# Tuning a minibinder against a Marinobacter integrating conjugative element protein

Target sequence, possibly one domain of the full protein: MNRHLLQSLGFVVTVLASASTLAADSIQTIRIFETNDQFVLQDERLSDRVQIEVYDMDSKNRATKQLNQRMRALVPKKIQPTKVEKAYRDAFSQVLNSPHWPAINQEIQAGARAIEAAMRFGIEKLPAIVFNDRQVVYGERSLKAALAVYSRENH

Starting minibinder, 70 residues: MSRSLIIFLIQQYLEAVSEELGEVPASVLLESLRIQGASYDEVLRAARILERRGEVEVFEKDGDIRIRLV

Folding the sequences together gives this model.
């Protein structure tokens, strides 16, 4: 193919379509596995079609601490031995019936989804970012930094 | 109630009571979890999953199913 023919045809359509298509199709999904709220999403330019999922790997631990704290607040400090089971059962039921339970439950469910996703993608350390459900970038605390690593590895 | 939630709650309850009670009846767990929609069969299934993971022991005592941390 002659280079002059491509220049004549490409000044209008081929160049613009190629640039748009390449930018839109290179990254379709991003899954972010974070801990300690240390991940930064600012300063990135991604298509609105890119689906970003954030998995909070601390969510289960927060829910566990909150459940334990609320149960302990409801269990008397001194209990007759014959009443220990009832005291703990009543405290447990009271937490599950409290206005605080929906938020705790939401964190349990989010934590379960995060752990399941981490297992599915073979996540071995945090933070981790998975591009297009195939390539994992470890150790980057911002989306911008992770994108730079991704670009370097995919030429 | 999802299975993963029942498993989590059984585990948290046992961890909370473990130093005061060595084991708990499955019926006691059900009293609390039924309010959240769990059935006895779902509680037992969740406990057996924990047992297969090596995290609890499920056994029969005095005509009742009991669960304890390993």
């Amino acid at each position: 193919m002659n280079r002059h023919l491509l220049q004549s045809l490409g000044f209008v359509v081929t160049v613009l379509a190629s640039a748009s298509t390449l930018a839109a199709d290179s990254i379709q999904t991003i899954r972010i596995f974070e801990t300690n709220d240390q991940f930064v999403l600012q300063d990135e330019r991604l298509s609105d079609r890119v689906q970003i999922e954030v998995y909070d790997m601390d969510s289960k631990n927060r829910a566990t601490k909150q459940l334990n704290q609320r149960m302990r607040a409801l269990v008397p400090k001194k209990i007759q031995p014959t009443k220990v089971e009832k005291a703990y059962r009543d405290a447990f039921s009271q937490v599950l019936n409290s206005p605080h339970w929906p938020a705790i439950n939401q964190e349990i469910q989010a934590g379960a989804r995060a752990i399941e996703a981490a297992m599915r993608f073979g996540i071995e350390k945090l933070p981790a970012i998975v591009f297009n459900d195939r390539q994992v970038v470890y150790g980057e605390r911002s989306l911008k930094a992770a994108l730079a690593v991704y670009s370097r590895e995919n030429h | 109630m999802s299975r993963s939630l029942i498993i989590f709650l059984i585990q948290q309850y046992l961890e909370a009571v473990s130093e005061e009670l060595g084991e708990v009846p499955a019926s006691v767990l059900l009293e609390s979890l039924r309010i959240q929609g769990a059935s006895y069969d779902e509680v037992l299934r969740a406990a057996r999953i924990l047992e297969r993971r090596g995290e609890v022991e499920v056994f029969e005592k005095d005509g009742d199913i009991r669960i304890r941390l390993v």

The site was a helical surface of the target. Hydrophobic side chains, including Leu67, Met71, Tyr88, Phe92, Leu96, Trp101 and Ile108, lay among polar ones such as Asn68, Glu85, Arg89 and Asn97. The binder met them with its first two helices and the adjoining loops. Below, positions up to 36 belong to the binder, and those from 60 onward to the target.

All structures and binding effects came from computation rather than experiment. Each design was made from, and compared with, the reference: the best sequence so far, initially the starting binder.

## Design 1: Tyr13Phe, Val17Ala and Leu21Phe

The predicted effect of Tyr13Phe, Val17Ala and Leu21Phe on binding was a reduction. In helix 1, Phe13 kept the tyrosine's contacts with target Met71, Tyr88, Arg89 and Phe92, and Ala17 still touched Tyr88. In the following loop, Phe21 also reached Tyr88, and binder Glu19 gained a salt bridge to target Arg72. These contacts did not explain the loss.

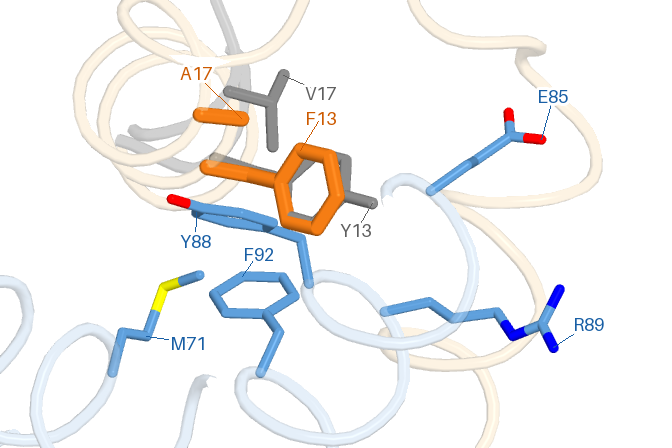
Tyr13Phe and Val17Ala near target Met71, Tyr88, Arg89 and Phe92, with old side chains gray, new ones orange and target residues blue. Dashes in these pictures mark polar contacts in a single prediction; a bond that most other predictions lack is treated as absent in the text.

## Design 2: Leu5Asp, Glu20Asp and Glu31Ala

The Leu5Asp, Glu20Asp and Glu31Ala mutations severely compromised predicted affinity, and no reliable complex emerged. Leu5 had rested against target Trp101 and Ile108, Glu20 against Val84 and Tyr88, and Glu31 had formed a salt bridge with Arg89. Burying a charge at position 5 was a plausible cause, although the three changes could not be separated.

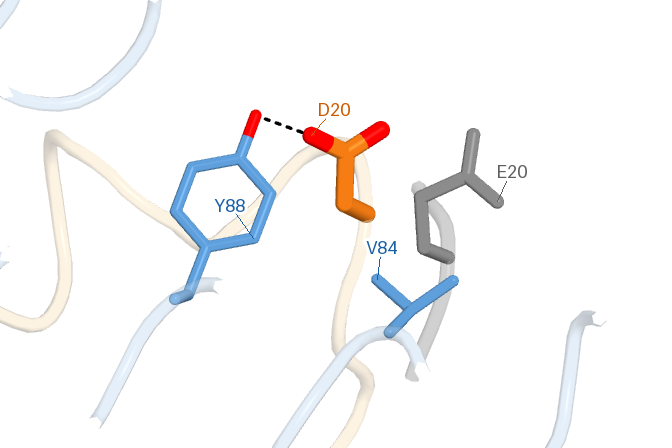
Glu20Asp beside target Val84 and Tyr88.

## Design 3: Ile7Ala, Leu30Gly and Ser32Asn

Introduced together, Ile7Ala, Leu30Gly and Ser32Asn gave a computed affinity that was essentially conserved. Positions 7 and 30 made no lasting contact with the target. In helix 2, Asn32 stayed against target Phe92 but lacked the serine's hydrogen bond to Ser93, and Glu31 lost its salt bridge. Neither polar interaction appeared essential. The reference was unchanged.

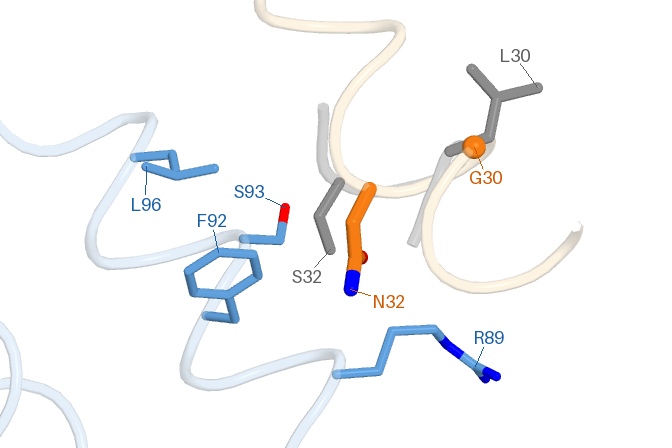
Ser32Asn and Leu30Gly with target Arg89, Phe92, Ser93 and Leu96.

## Design 4: Val28Thr and Ser32Ala

Put simply, Val28Thr and Ser32Ala made the modelled binder stick more tightly. Threonine, similar in shape to valine, preserved the contact with target Arg89 and added a hydrogen bond to Glu85, which binder Pro25 now touched too. Ala32 gave up the bond to Ser93 but offered Phe92 a small nonpolar group well suited to a helix. Either change could have helped, and the pair became part of the new reference.

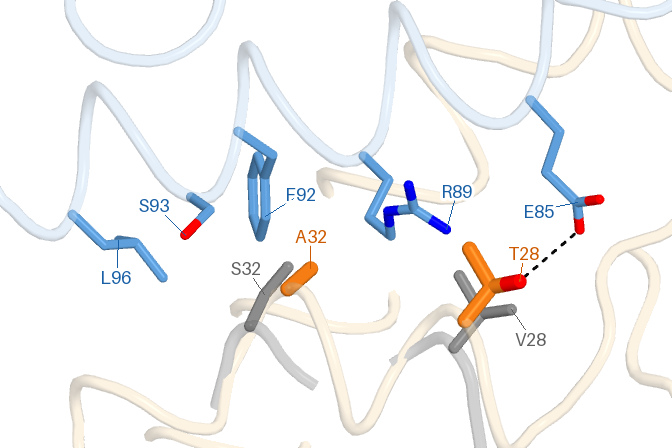
Ser32Ala and Val28Thr with target Glu85, Arg89, Phe92 and Ser93.

## Design 5: Tyr13Lys and Ile35Leu

Introducing Tyr13Lys and Ile35Leu sharply lowered predicted binding and left the binder's placement uncertain. Tyr13 had lain against target Tyr88, Arg89 and Phe92, hydrogen bonding to the Arg89 backbone, while Ile35, in the loop after helix 2, had touched Asn97. Replacing a ring with a positive charge beside an arginine seemed the likelier culprit.

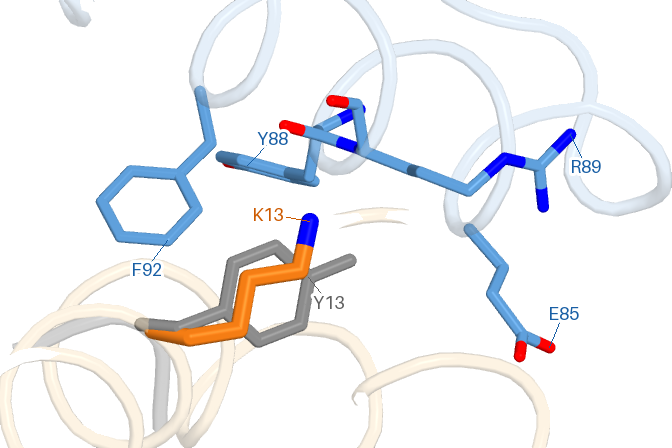
Tyr13Lys among target Glu85, Tyr88, Arg89 and Phe92.

## Design 6: Gln12Phe

For the binder carrying Gln12Phe, the computed association was favored over the reference. Glutamine in helix 1 had touched only target Leu67, whereas phenylalanine also reached Asn68, Met71 and Phe92. Binder Phe8 gained contact with Leu67 and Tyr13 with Met71, while Ala16 drew away from Met71. The ring probably covered hydrophobic surface that glutamine had left underused. This design became the reference.

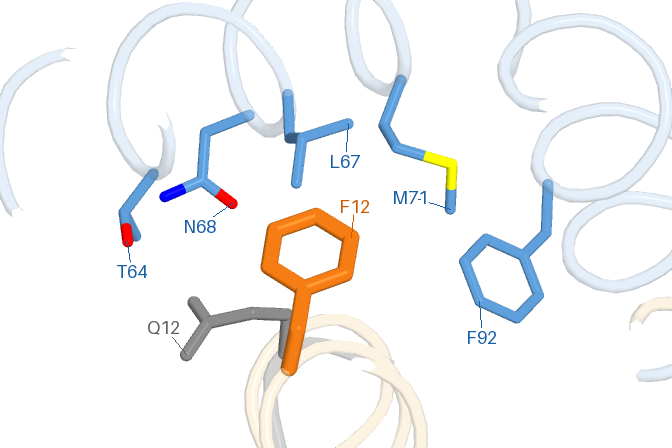
Gln12Phe with target Leu67, Asn68, Met71 and Phe92.

## Design 7: Phe8Val, Phe12Asn and Val17Met

Judged against the reference, Phe8Val, Phe12Asn and Val17Met brought a large reduction in predicted binding. Val8 no longer reached target Leu67. Asn12 hydrogen bonded to the Thr64 backbone but lost Met71 and Phe92, while Met17 extended to Glu85. The added contacts apparently could not make up for removing two rings from helix 1, though methionine may have carried its own cost.

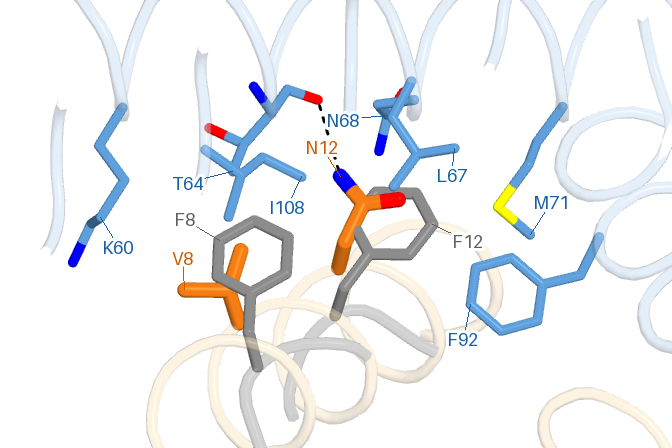
Phe12Asn and Phe8Val with target Thr64, Leu67, Met71, Phe92 and Ile108.

## Design 8: Tyr13Leu, Ala16Asp and Glu31Gln

The Tyr13Leu, Ala16Asp and Glu31Gln mutations greatly compromised modelled affinity. Of the tyrosine's partners, Leu13 retained only target Phe92. Asp16 met Thr64, where alanine had grazed Asn68, Met71 and Tyr88, and uncharged Gln31 lost the salt bridge and hardly met Arg89. Leucine was hydrophobic, but perhaps had the wrong shape to replace a broad, flat ring.

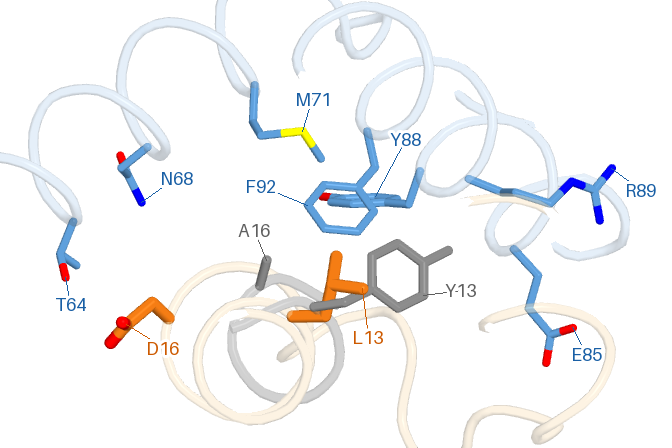
Tyr13Leu and Ala16Asp with target Thr64, Met71, Tyr88, Arg89 and Phe92.

## Design 9: Val17Leu

Introduced alone, Val17Leu gave a predicted affinity that was badly compromised. Leucine touched target Tyr88 just as valine had, and nearby Tyr13 lost Met71. So small a change in contacts did not account for so large an effect. Position 17 may have required valine's compact shape, since alanine and methionine there had also appeared in poorer designs.

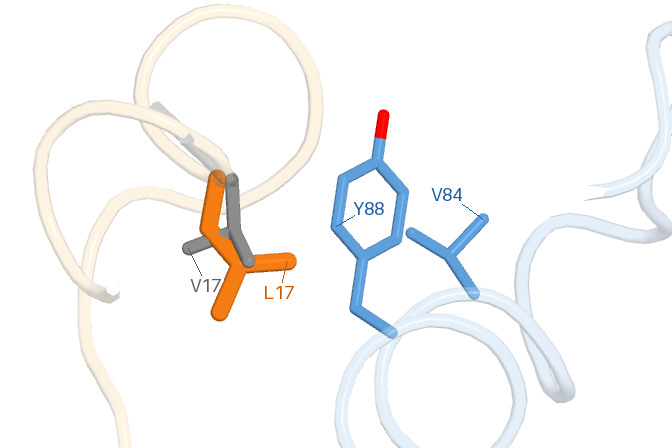
Val17Leu beside target Val84 and Tyr88.

## Design 10: Tyr13Gln, Glu31Met and Ile35Ser

Tyr13Gln, Glu31Met and Ile35Ser made the binder stick far less tightly in the prediction. Gln13, like leucine before it, kept only target Phe92. Met31 lay along Arg89 without a salt bridge, and Ser35 traded nonpolar contact with Asn97 for a hydrogen bond. Loss of the ring at position 13 was again a likely contributor.

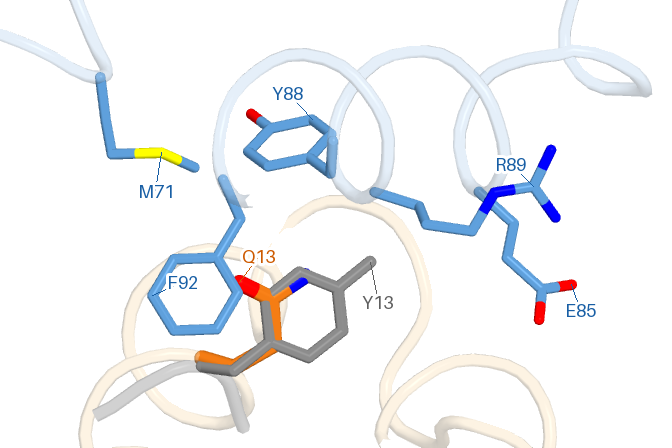
Tyr13Gln with target Met71, Tyr88, Arg89 and Phe92.

## Design 11: Tyr13Phe

Introducing Tyr13Phe by itself left computed binding intact. The ring remained against target Tyr88, Arg89 and Phe92, although the backbone hydrogen bond and the Met71 contact disappeared. The hydroxyl therefore seemed dispensable, which shifted suspicion in design 1 toward Val17Ala or Leu21Phe. The reference kept its tyrosine.

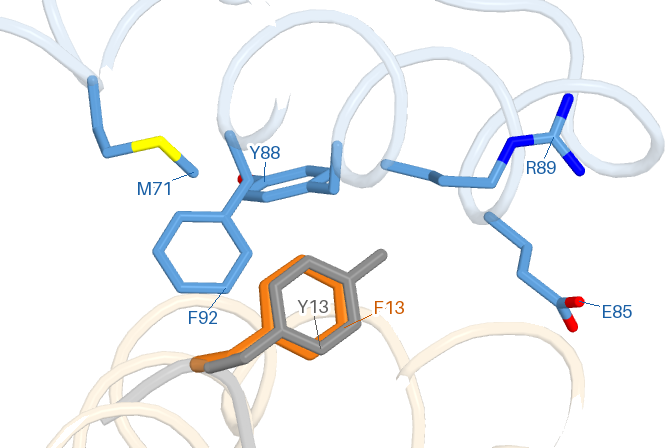
Tyr13Phe with target Met71, Tyr88, Arg89 and Phe92.

## Design 12: Ser4Phe, Tyr13Leu and Leu33Gln

With Ser4Phe, Tyr13Leu and Leu33Gln, the predicted association was strongly disfavored relative to the reference. The binder shifted on the target. Position 4, previously free, now met target Ala112, Ile115, Glu116 and Met119, while Leu5 left Trp101 and Ile108. Leu13 held only Phe92, and Gln33 lost the leucine's contact with that residue. The new hydrophobic patch appeared a poor exchange for the original arrangement.

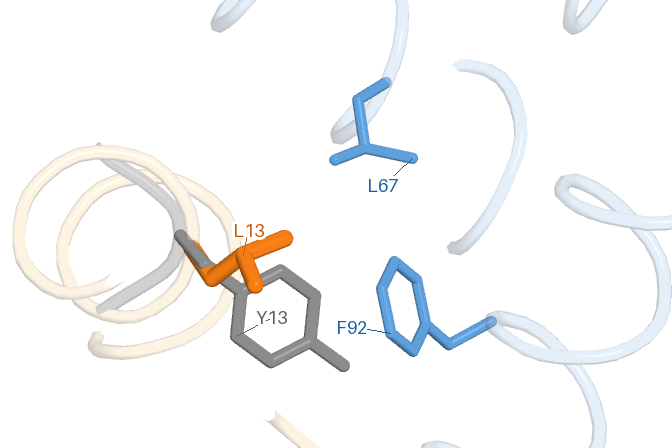
Tyr13Leu with target Leu67 and Phe92, the old binder being superimposed on the new pose.

## Design 13: Phe12Trp

The computed effect of Phe12Trp on binding was roughly neutral. Tryptophan kept target Leu67, Met71 and Phe92 and hydrogen bonded to Asn68. However, binder Leu9 lost Phe92 and Tyr13 lost Arg89, so the larger ring may have gained about as much as it disturbed. Phe12 was retained.

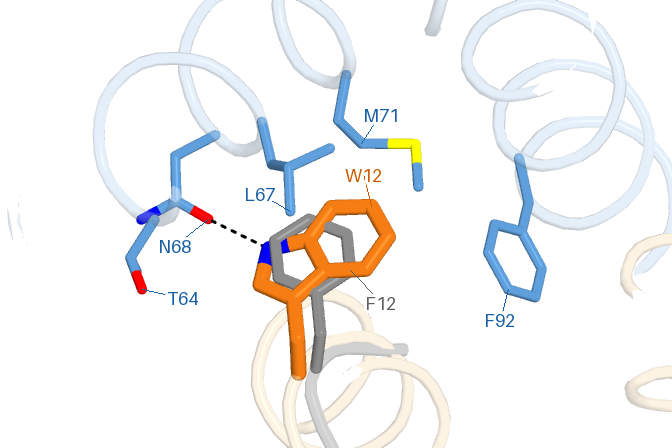
Phe12Trp with target Leu67, Asn68, Met71 and Phe92.

## Design 14: Glu20Gln

The Glu20Gln mutation spared predicted affinity. At the end of helix 1, both side chains lay against target Val84 and Tyr88, suggesting that this contact did not depend on charge. With nothing gained, the reference kept Glu20.

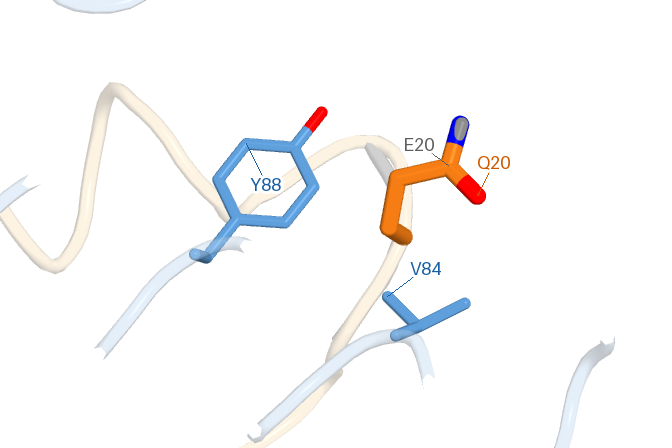
Glu20Gln beside target Val84 and Tyr88.

## Design 15: Ser4Gly, Tyr13Phe and Ile35Val

Introduced together, Ser4Gly, Tyr13Phe and Ile35Val gave an improved modelled affinity. Gly4, like serine, stayed clear of the target. Phe13 contacted target Met71, Tyr88, Arg89 and Phe92 without the hydrogen bond, and Val35 added Leu96 to its Asn97 contact. Because Tyr13Phe alone had been neutral, the gain probably involved one of the other mutations or their combination. All three entered the new reference.

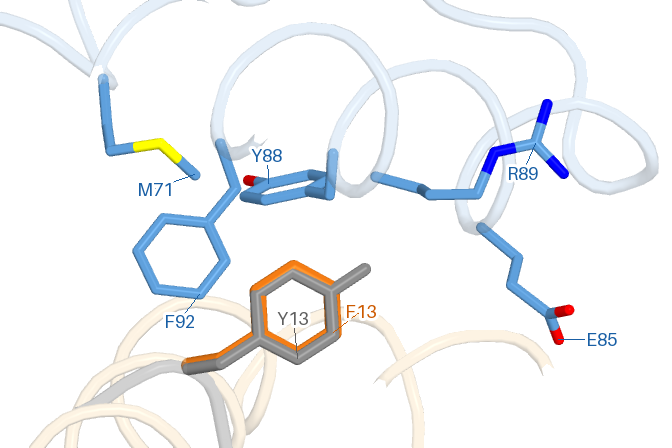
Tyr13Phe among target Met71, Tyr88, Arg89 and Phe92.

## Design 16: Ala32Gly and Leu33Tyr

Ala32Gly and Leu33Tyr made the modelled binder stick much less tightly. Without its methyl group, position 32 only grazed target Phe92. The bulkier Tyr33 reached Leu96 as well as Phe92, but Val35 lost Leu96. Glycine may have loosened helix 2, or tyrosine may have crowded its neighbors.

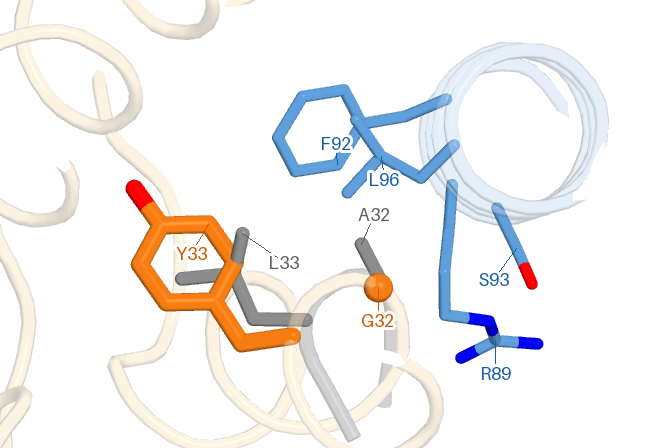
Ala32Gly and Leu33Tyr with target Phe92, Ser93 and Leu96.

## Design 17: Leu5Gln, Gly22Glu and Thr28Val

Introducing Leu5Gln, Gly22Glu and Thr28Val lowered predicted binding. Gln5 hydrogen bonded to target Asn105 and touched Ile108 and Gln109, but left Trp101. Loop position 22 remained outside the interface, and Val28 could not hydrogen bond to Glu85. The losses at positions 5 and 28 each offered a reasonable explanation.

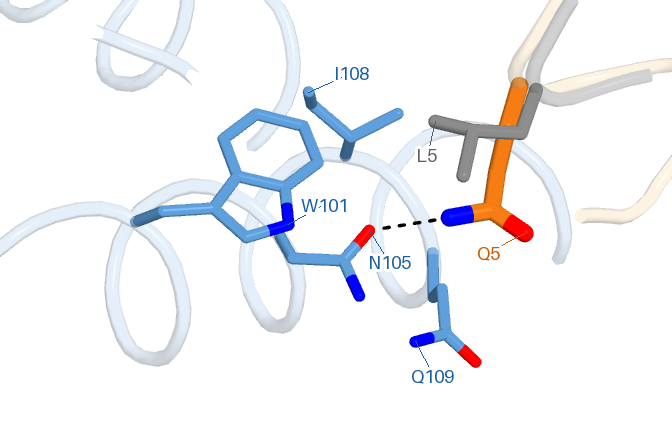
Leu5Gln with target Trp101, Asn105, Ile108 and Gln109.

## Design 18: Leu5Ile, Leu9Gln and Phe12His

For the binder carrying Leu5Ile, Leu9Gln and Phe12His, the computed association was heavily disfavored, with no dependable binding geometry. Leu9 had nestled among target Phe92, Leu96 and Trp101, flanked on helix 1 by Leu5 and Phe12. Making positions 9 and 12 more polar probably undermined this hydrophobic face, although an effect of isoleucine could not be excluded.

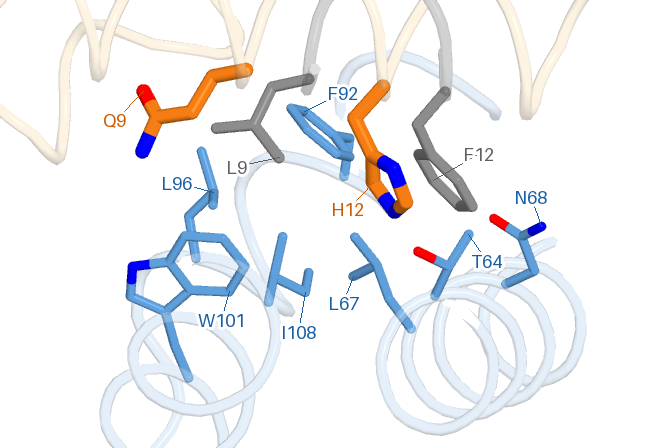
Phe12His and Leu9Gln with target Leu67, Phe92, Leu96 and Trp101.

## The final design

Design 15 was the best overall, with a confidently modelled interface and predicted binding far better than that of the start. It carried Ser4Gly, Gln12Phe, Tyr13Phe, Val28Thr, Ser32Ala and Ile35Val.

Final sequence: MSRGLIIFLIQFFLEAVSEELGEVPASTLLEALRVQGASYDEVLRAARILERRGEVEVFEKDGDIRIRLV

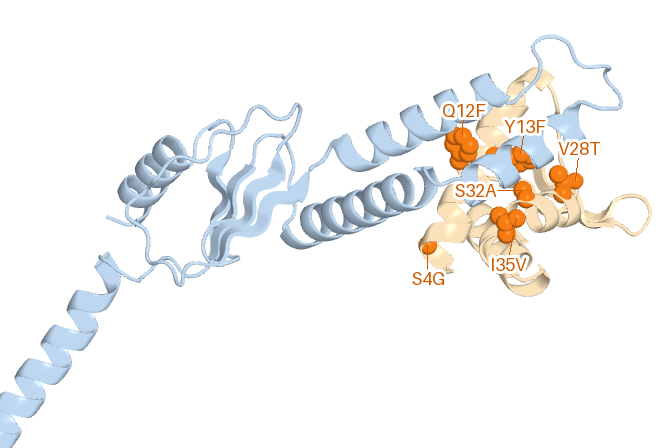
The whole final complex, with the target pale blue, the binder pale orange and side chains that differ from the start as orange spheres.

## What the target wanted from a binder

The predictions favored a continuous hydrophobic face on helix 1. Leu5 and Leu9 covered the target around Trp101, while Phe8 bridged Leu67 and Ile108. Aromatic rings at positions 12 and 13 met Met71 and Phe92, with phenylalanine or tryptophan serving at 12 and phenylalanine or tyrosine at 13. Valine suited position 17 against target Tyr88, and position 20 accepted glutamate or glutamine.

Along helix 2 and its loop, the favored combination was Thr28 bonded to target Glu85, Ala32 and Leu33 against Phe92, and Val35 beside Leu96. Gln36, never varied, hydrogen bonded to Trp101 and the Leu96 backbone.

The predictions argued against leucine at 17 and, less directly because those mutations came in groups, against polar residues at 5, 9 and 12, nonaromatic residues at 13, and glycine at 32 paired with tyrosine at 33. New hydrogen bonds did not rescue designs that gave up hydrophobic contact.